This 87-residue minibinder sits against a Nocardia protein annotated as containing a resolvase/invertase-type recombinase catalytic domain. All structures and binding changes described here are computed, not measured in the lab.

Target sequence: MRSRPTAIGYLRTDVSGTARLRDQHEIRRLAVRLGYDFADMIVYDPKFGRPPLARLKAQATRLDAEAVIVPGPEHFDGGRVPESLVERLDVVTVRPEETYARRAAPPDPAQHSPASL

Starting binder: MSEVKKLVKELVKEDPEAKEYFEELAKEVGSEEKAIELLEKIYNENKKKRPKFFATDEQQKHALKKIAALLLRIIRGGGISPIVFIQ

Predicted starting complex, target first:
């Protein structure tokens, strides 16, 4: 029997503002509705430094997560889902509800030298 | 036979997990033909907008497996939401 995939939640407190608890509840509810095992909620406060995307990816690896669920793309720098996240994870937004599918590795860039492998 | 139908037939032969996703999707939507139609719609829309992530057979099969798995979650959850591939 296939076990349920793991999801984690992520939000920035300065973006959620007074809606912080609503945003957390909606993330958890969506995880359940989509059939994820919800393992952790990352609540980032920018007053204590900005968590790098590397920390989010590291937590996902530690928990064997397949998805990260966020209230919306405005919680990321630049207001867009980062390329580096969709290389590793499905990204699910609550408002609007959208799924950004994890993609295969991108084509090797021209400036890169694959022969050195 | 469509490109997506051909790719799905190859994928289910070589990937038991993808076979399971496709079979479950067919049950949820009523038939294999309906499952293929849904996969084609989402796959073709994304390939048209983001062709570089659909260039190789491996990328194409990866995308179809992801779409099938995610469609299952969305349909079973009773929602309607887009599945997109970005850069």
């Amino acid at each position: 029997m296939r076990s349920r995939p793991t999801a984690i939640g992520y939000l920035r407190t300065d973006v959620s503002g007074t809606a912080r608890l609503r945003d957390q509840h909606e993330i958890r509810r969506l995880a359940v509705r989509l059939g994820y095992d919800f393992a952790d909620m990352i609540v980032y406060d920018p007053k204590f430094g900005r968590p790098p995307l590397a920390r989010l990816k590291a937590q996902a690896t530690r928990l064997d997560a397949e998805a990260v669920i966020v209230p919306g793309p405005e919680h990321f720098d630049g207001g867009r889902v980062p390329e580096s996240l969709v290389e590793r994870l499905d990204v699910v937004t609550v408002r609007p509800e959208e799924t950004y599918a994890r993609r295969a590795a991108p084509p090797d860039p021209a400036q890169h030298s694959p022969a050195s492998l | 036979m469509s490109e997506v139908k051909k790719l799905v037939k190859e994928l289910v032969k070589e990937d038991p997990e993808a076979k399971e996703y496709f079979e479950e999707l067919a049950k949820e939507v009523g038939s294999e033909e309906k499952a293929i139609e849904l996969l084609e719609k989402i796959y073709n829309e994304n390939k048209k907008k983001r062709p570089k992530f659909f260039a190789t057979d491996e990328q194409q099969k990866h995308a179809l497996k992801k779409i099938a798995a995610l469609l299952l979650r969305i349909i079973r959850g009773g929602g309607i939401s887009p599945i997109v591939f970005i850069q």

The binder's fifth helix lays H62, K66, L70, R73 and G77 across the target. Its tail, a loop, pairs backbone to backbone with target T99 and A101 and rests I86 on a hydrophobic patch. From helix 2, binder E20 and E24 form salt bridges with target R2, while F53 in helix 4 leans on target R103 and P106.

Each design is compared with its parent sequence, the best one so far. Substitutions always refer to the binder.

Is G78→Q + I86→D expected to increase affinity for the target?

Result: No, a large decrease is expected, and the binder cannot be placed with confidence. In the parent's tail, G78 only grazes target R33, while I86 nestles against target V81, V86 and Y100. A charged aspartate probably suits that greasy patch poorly, though losing glycine's flexibility may also matter.

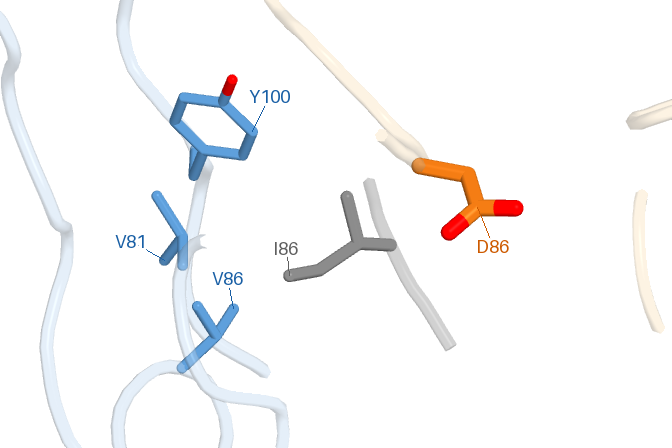
I86→D beside target V81, V86 and Y100, with the old side chain gray, the new one orange and target residues blue. Only one of the repeated predictions is pictured each time, with dashes for its possible hydrogen bonds; the text counts only contacts that most of the models share.

How is P82→R + F85→D likely to compare with the parent sequence?

Result: Binding is likely to be severely impaired, with no reliable pose. Binder P82 normally touches target E98 and shares a backbone hydrogen bond with T99, and binder F85 covers target A101. Trading a rigid proline and an aromatic ring for charges may unsettle the tail's pairing.

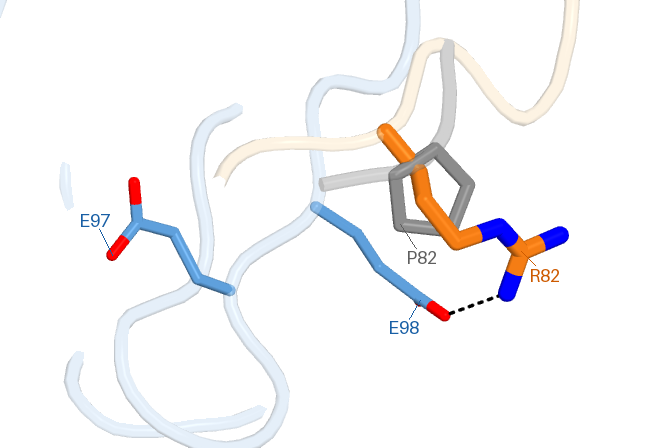
P82→R with target E97 and E98.

What does R73→E + S81→A do to binding strength?

Result: Predicted strength falls sharply, and no dependable complex emerges. The parent's R73 lies against target P5, L34 and Y36, and its tail residue S81 meets target E97. Glutamate shortens the side chain and reverses its charge, a plausible cause that cannot be separated from the loss of the serine hydroxyl.

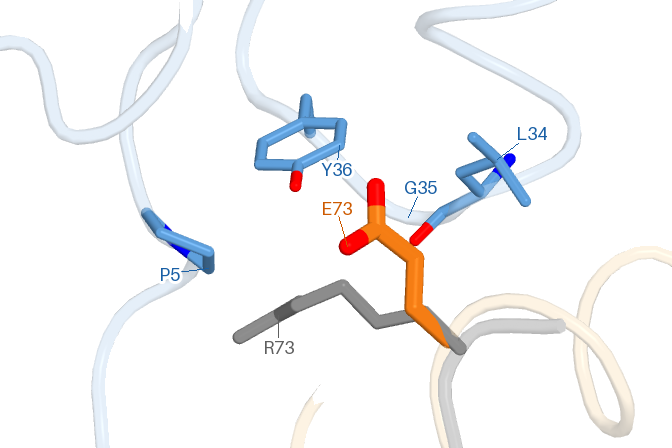
R73→E laid onto the parent's pose, with target P5, L34, G35 and Y36.

Should F53→M + I74→M raise affinity?

Result: No, a decrease is expected. Binder M53 keeps target R103 but loses P106, while M74 in helix 5 presses closer to target L34 and T99. Nearby, binder R73 gains a salt bridge to target E66, but binder L70 leaves target D90 and A101, and binder G77 loses its hydrogen bond to target R33. The helix may be seated less well overall.

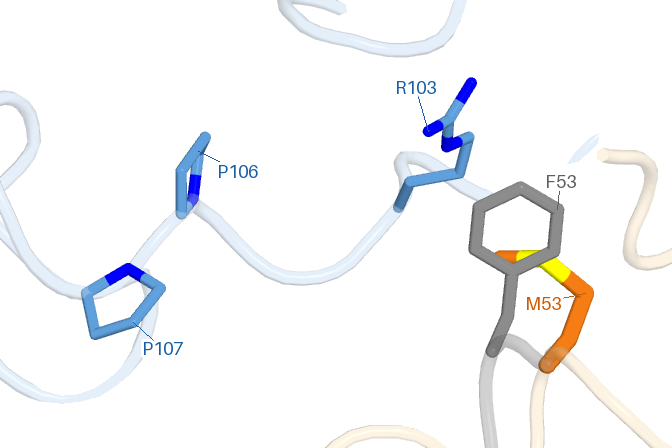
F53→M with target R103, P106 and P107.

What is the expected outcome of E20→K + I83→W?

Result: Binding is likely much worse than the parent's, and the binder adopts a different pose. Binder E20 pairs with target R2, and I83 in the tail brushes target T99 and A101; neither replacement holds a consistent contact. Lysine could repel the arginine, or the bulky tryptophan could dislodge the tail.

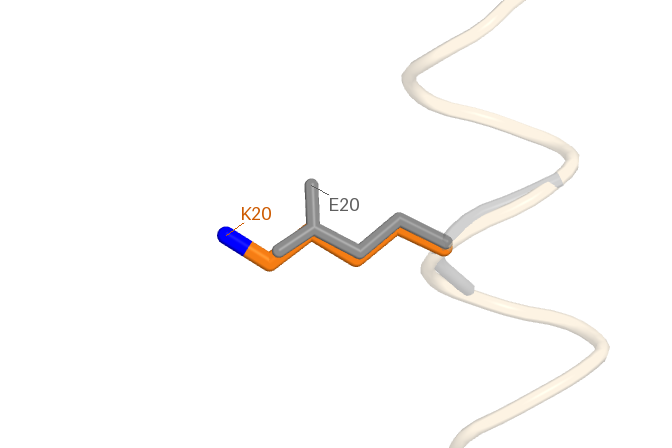
E20→K with the parent binder laid onto this design's pose and no target residue near enough to draw.

How does G77→A + P82→R affect binding strength?

Result: Modelled strength drops steeply. Binder A77 touches target R33 and L34 but lacks glycine's backbone hydrogen bond to R33, and binder L70 slips off target D90. Binder R82 actually adds a salt bridge to target E98 and a backbone bond to E97, so contacts alone explain the drop poorly. The distinctive backbone preferences of glycine and proline may matter more.

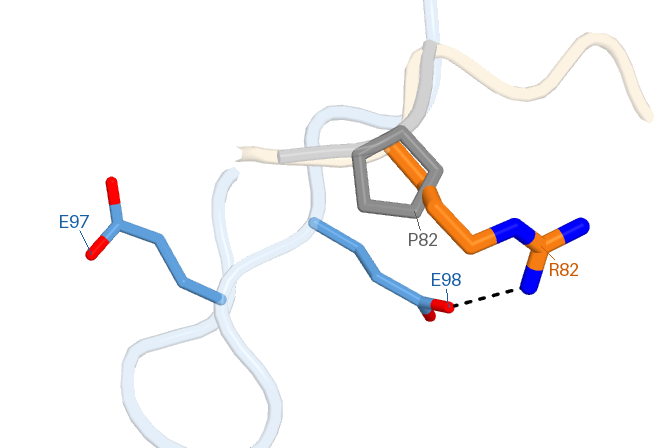
P82→R alongside target E97 and E98.

Is H62→Y + V84→K expected to tighten binding?

Result: Yes, an increase in affinity is expected, and this becomes the parent sequence. Binder Y62 keeps histidine's hydrogen bond to the backbone of target R102, adds one to that of R103, and lies along R102 to A104. In the tail, K84 preserves valine's backbone pairing and adds a salt bridge to target E98. Either could outweigh the lost contact between binder L70 and target D90.

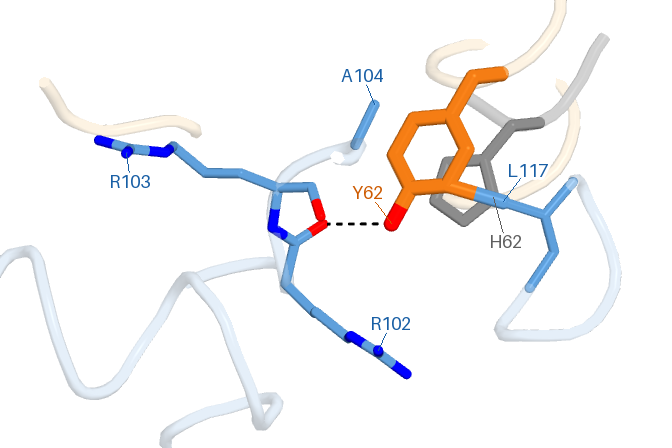
H62→Y with target R102, R103, A104 and L117.

Where is K65→F + F85→L likely to stand against the parent sequence?

Result: Predicted binding is far weaker, with no trustworthy pose. Binder K65, in helix 5, only skims target L117, whereas binder F85 rests on target A101. Leucine may be a poor stand-in for the flat ring, or phenylalanine may be disruptive at 65.

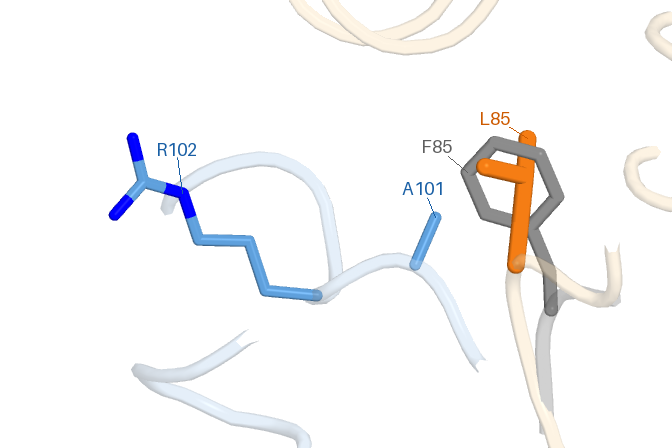
F85→L with target A101 and R102.

What impact does F53→L + I86→Y have on binding strength?

Result: Computed strength is essentially unaffected, so the parent stays. Binder L53 meets target R103 as phenylalanine does. Binder Y86 loses target V81 and only brushes V86 and Y100, which suggests that this patch can tolerate a looser fit from a largely nonpolar side chain.

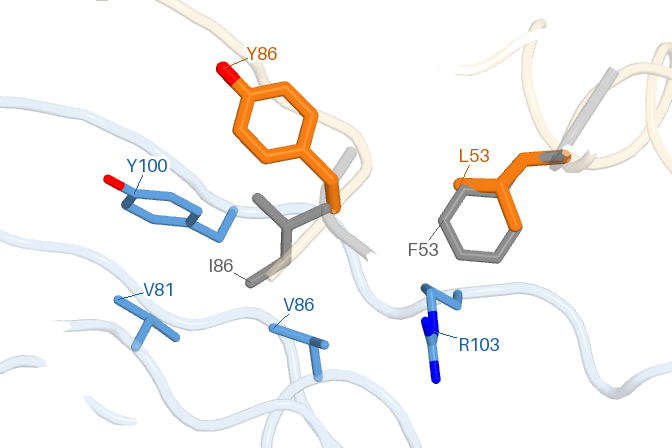
I86→Y and F53→L with target V81, V86, Y100 and R103.

Would Y21→R + E24→K be expected to increase affinity?

Result: No, a large decrease is expected, and the binder's placement becomes uncertain. Both helix 2 positions face target R2, Y21 through packing and E24 through a salt bridge. Putting positive charges beside that arginine probably turns attraction into repulsion.

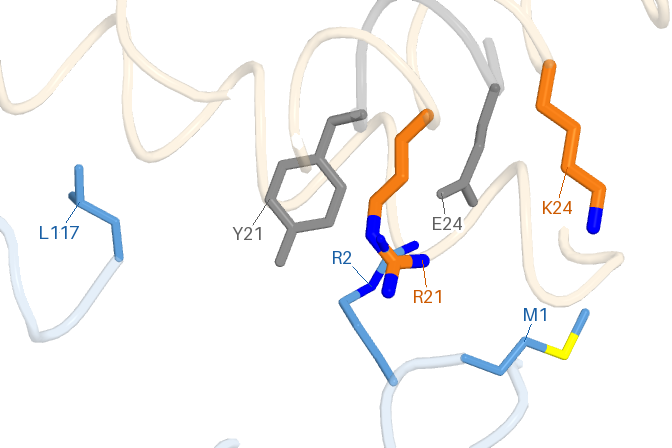
Y21→R and E24→K laid onto the parent's pose, with target M1, R2 and L117.

How should K66→M + P82→Y fare relative to the parent sequence?

Result: Binding is likely to be greatly impaired. Neutral methionine cannot keep binder K66's salt bridge to target D90, and it also lets go of target A101. Binder Y82 bonds to the backbone of target E97 and T99 but lacks proline's packing against E98, while binder R73 loses a hydrogen bond to target G35. Either substitution could be responsible.

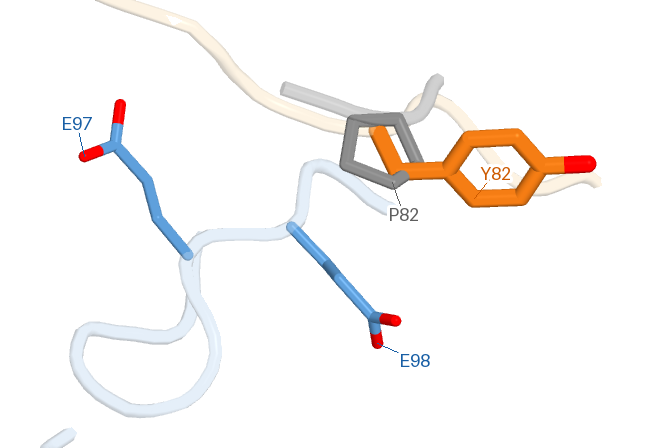
P82→Y with target E97 and E98.

What happens to binding strength with K65→M + P82→R?

Result: It is predicted to decrease. Binder M65 gives up only a glancing contact with target L117. Binder R82 gains a backbone bond to target E97 but no longer rests on E98. Since position 65 is so peripheral, the missing proline is the likelier cause, in keeping with the other designs that replace it.

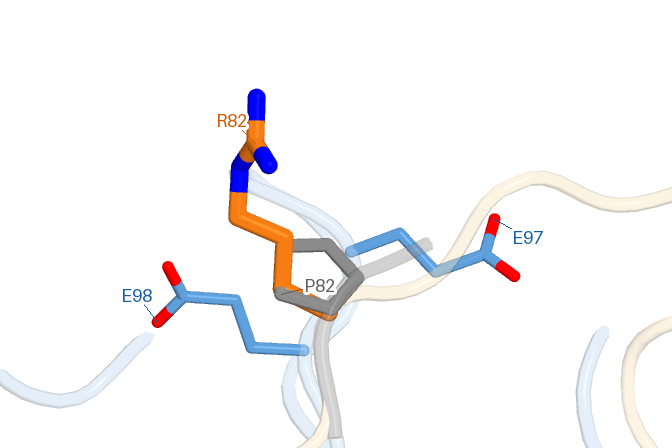
P82→R next to target E97 and E98.

Is higher affinity expected from K65→I + K84→V?

Result: No, little change is expected, and the parent is kept. Binder I65 makes no lasting contact. Binder V84 loses the salt bridge to target E98 but retains the backbone pairing and the contact with target Y100. The bridge therefore looks dispensable, hinting that Y62 matters more in the earlier gain, although the change at 65 clouds the comparison.

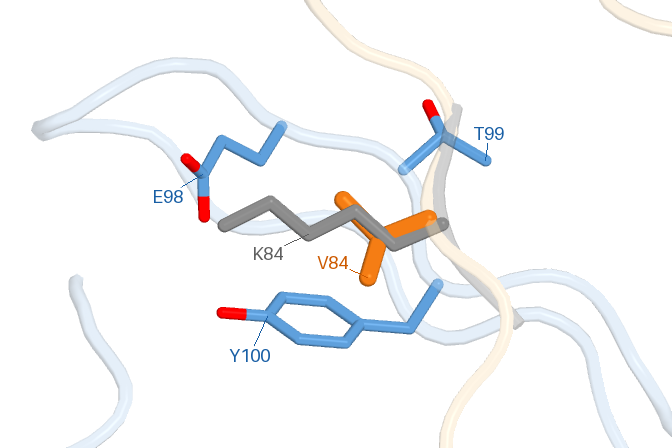
K84→V with target E98, T99 and Y100.

What is the likely outcome of F53→W + A69→Y?

Result: Binding is likely improved, and both substitutions pass into the parent sequence. Binder W53 sits on target R103 much as before. In helix 5, A69 has no stable partner, but tyrosine reaches target E66, lying against it and forming a hydrogen bond. That added reach is an appealing explanation, though it is not tested alone.

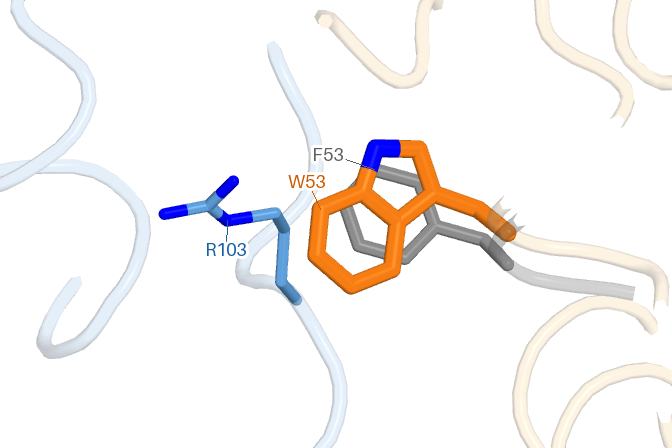
F53→W with target R103.

How does binding strength respond to E58→K + Y62→F?

Result: Predicted strength decreases. Binder F62 still lies along target R102 to A104, but without the hydroxyl it loses the hydrogen bonds to their backbone. This probably explains the decline, since position 58 in helix 5 has no persistent contact in either form. A longer-range effect of its charge reversal remains possible.

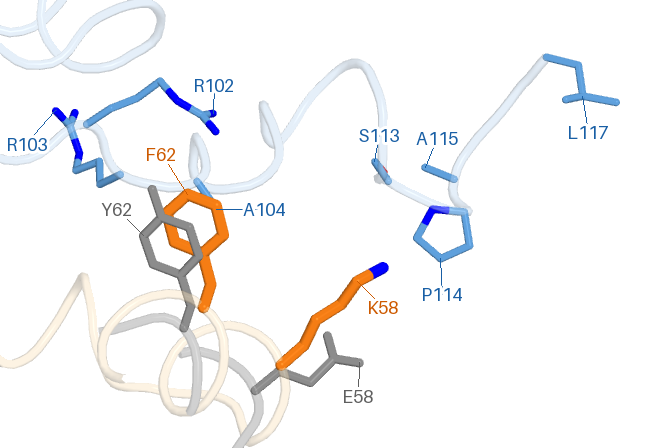
Y62→F and E58→K with target R102, R103, A104, S113, P114, A115 and L117.

Is W53→L + I74→Q expected to increase affinity?

Result: Yes, an increase is expected, and both substitutions are kept. Binder L53 touches target R103 more lightly than tryptophan does, and binder Q74, like isoleucine, only grazes target L34 and T99. The contacts do not explain this gain.

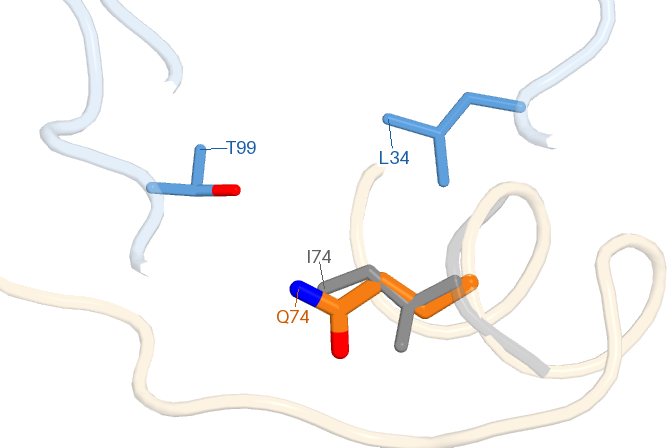
I74→Q with target L34 and T99.

That design is the best overall. It differs from the start by F53→L + H62→Y + A69→Y + I74→Q + V84→K, with far better predicted binding and a confidently modelled interface.

Final binder: MSEVKKLVKELVKEDPEAKEYFEELAKEVGSEEKAIELLEKIYNENKKKRPKLFATDEQQKYALKKIAYLLLRQIRGGGISPIKFIQ

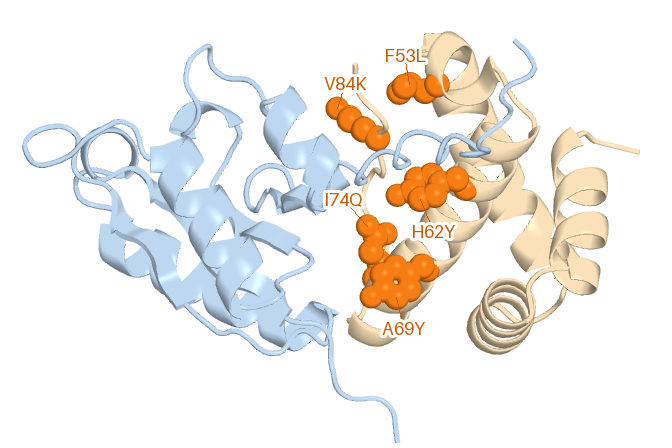
The final complex, with the target pale blue, the binder pale orange and side chains that differ from the start as orange spheres.

Against this target, the predictions favor a helix with long side chains that both pack and make polar bonds. On the binder, that means tyrosine at 62 for the backbone of target R102 and R103, lysine at 66 for target D90, tyrosine at 69 for target E66, and arginine at 73 for target L34 to Y36. Binder L70 supplies nonpolar packing, and G77 bonds to target R33. Beside the helix, they favor a tail that pairs with the target's backbone, with proline at 82, lysine or valine at 84, phenylalanine at 85, and isoleucine or tyrosine at 86. Binder position 53 does not appear to need a large ring.

Because substitutions come in pairs, the cautions are inferences too. The predictions favor keeping helix 2 acidic near target R2, and avoiding negative charges at binder positions 73, 85 and 86. They also argue against replacing binder G77 or P82, even when the new residue appears to add contacts.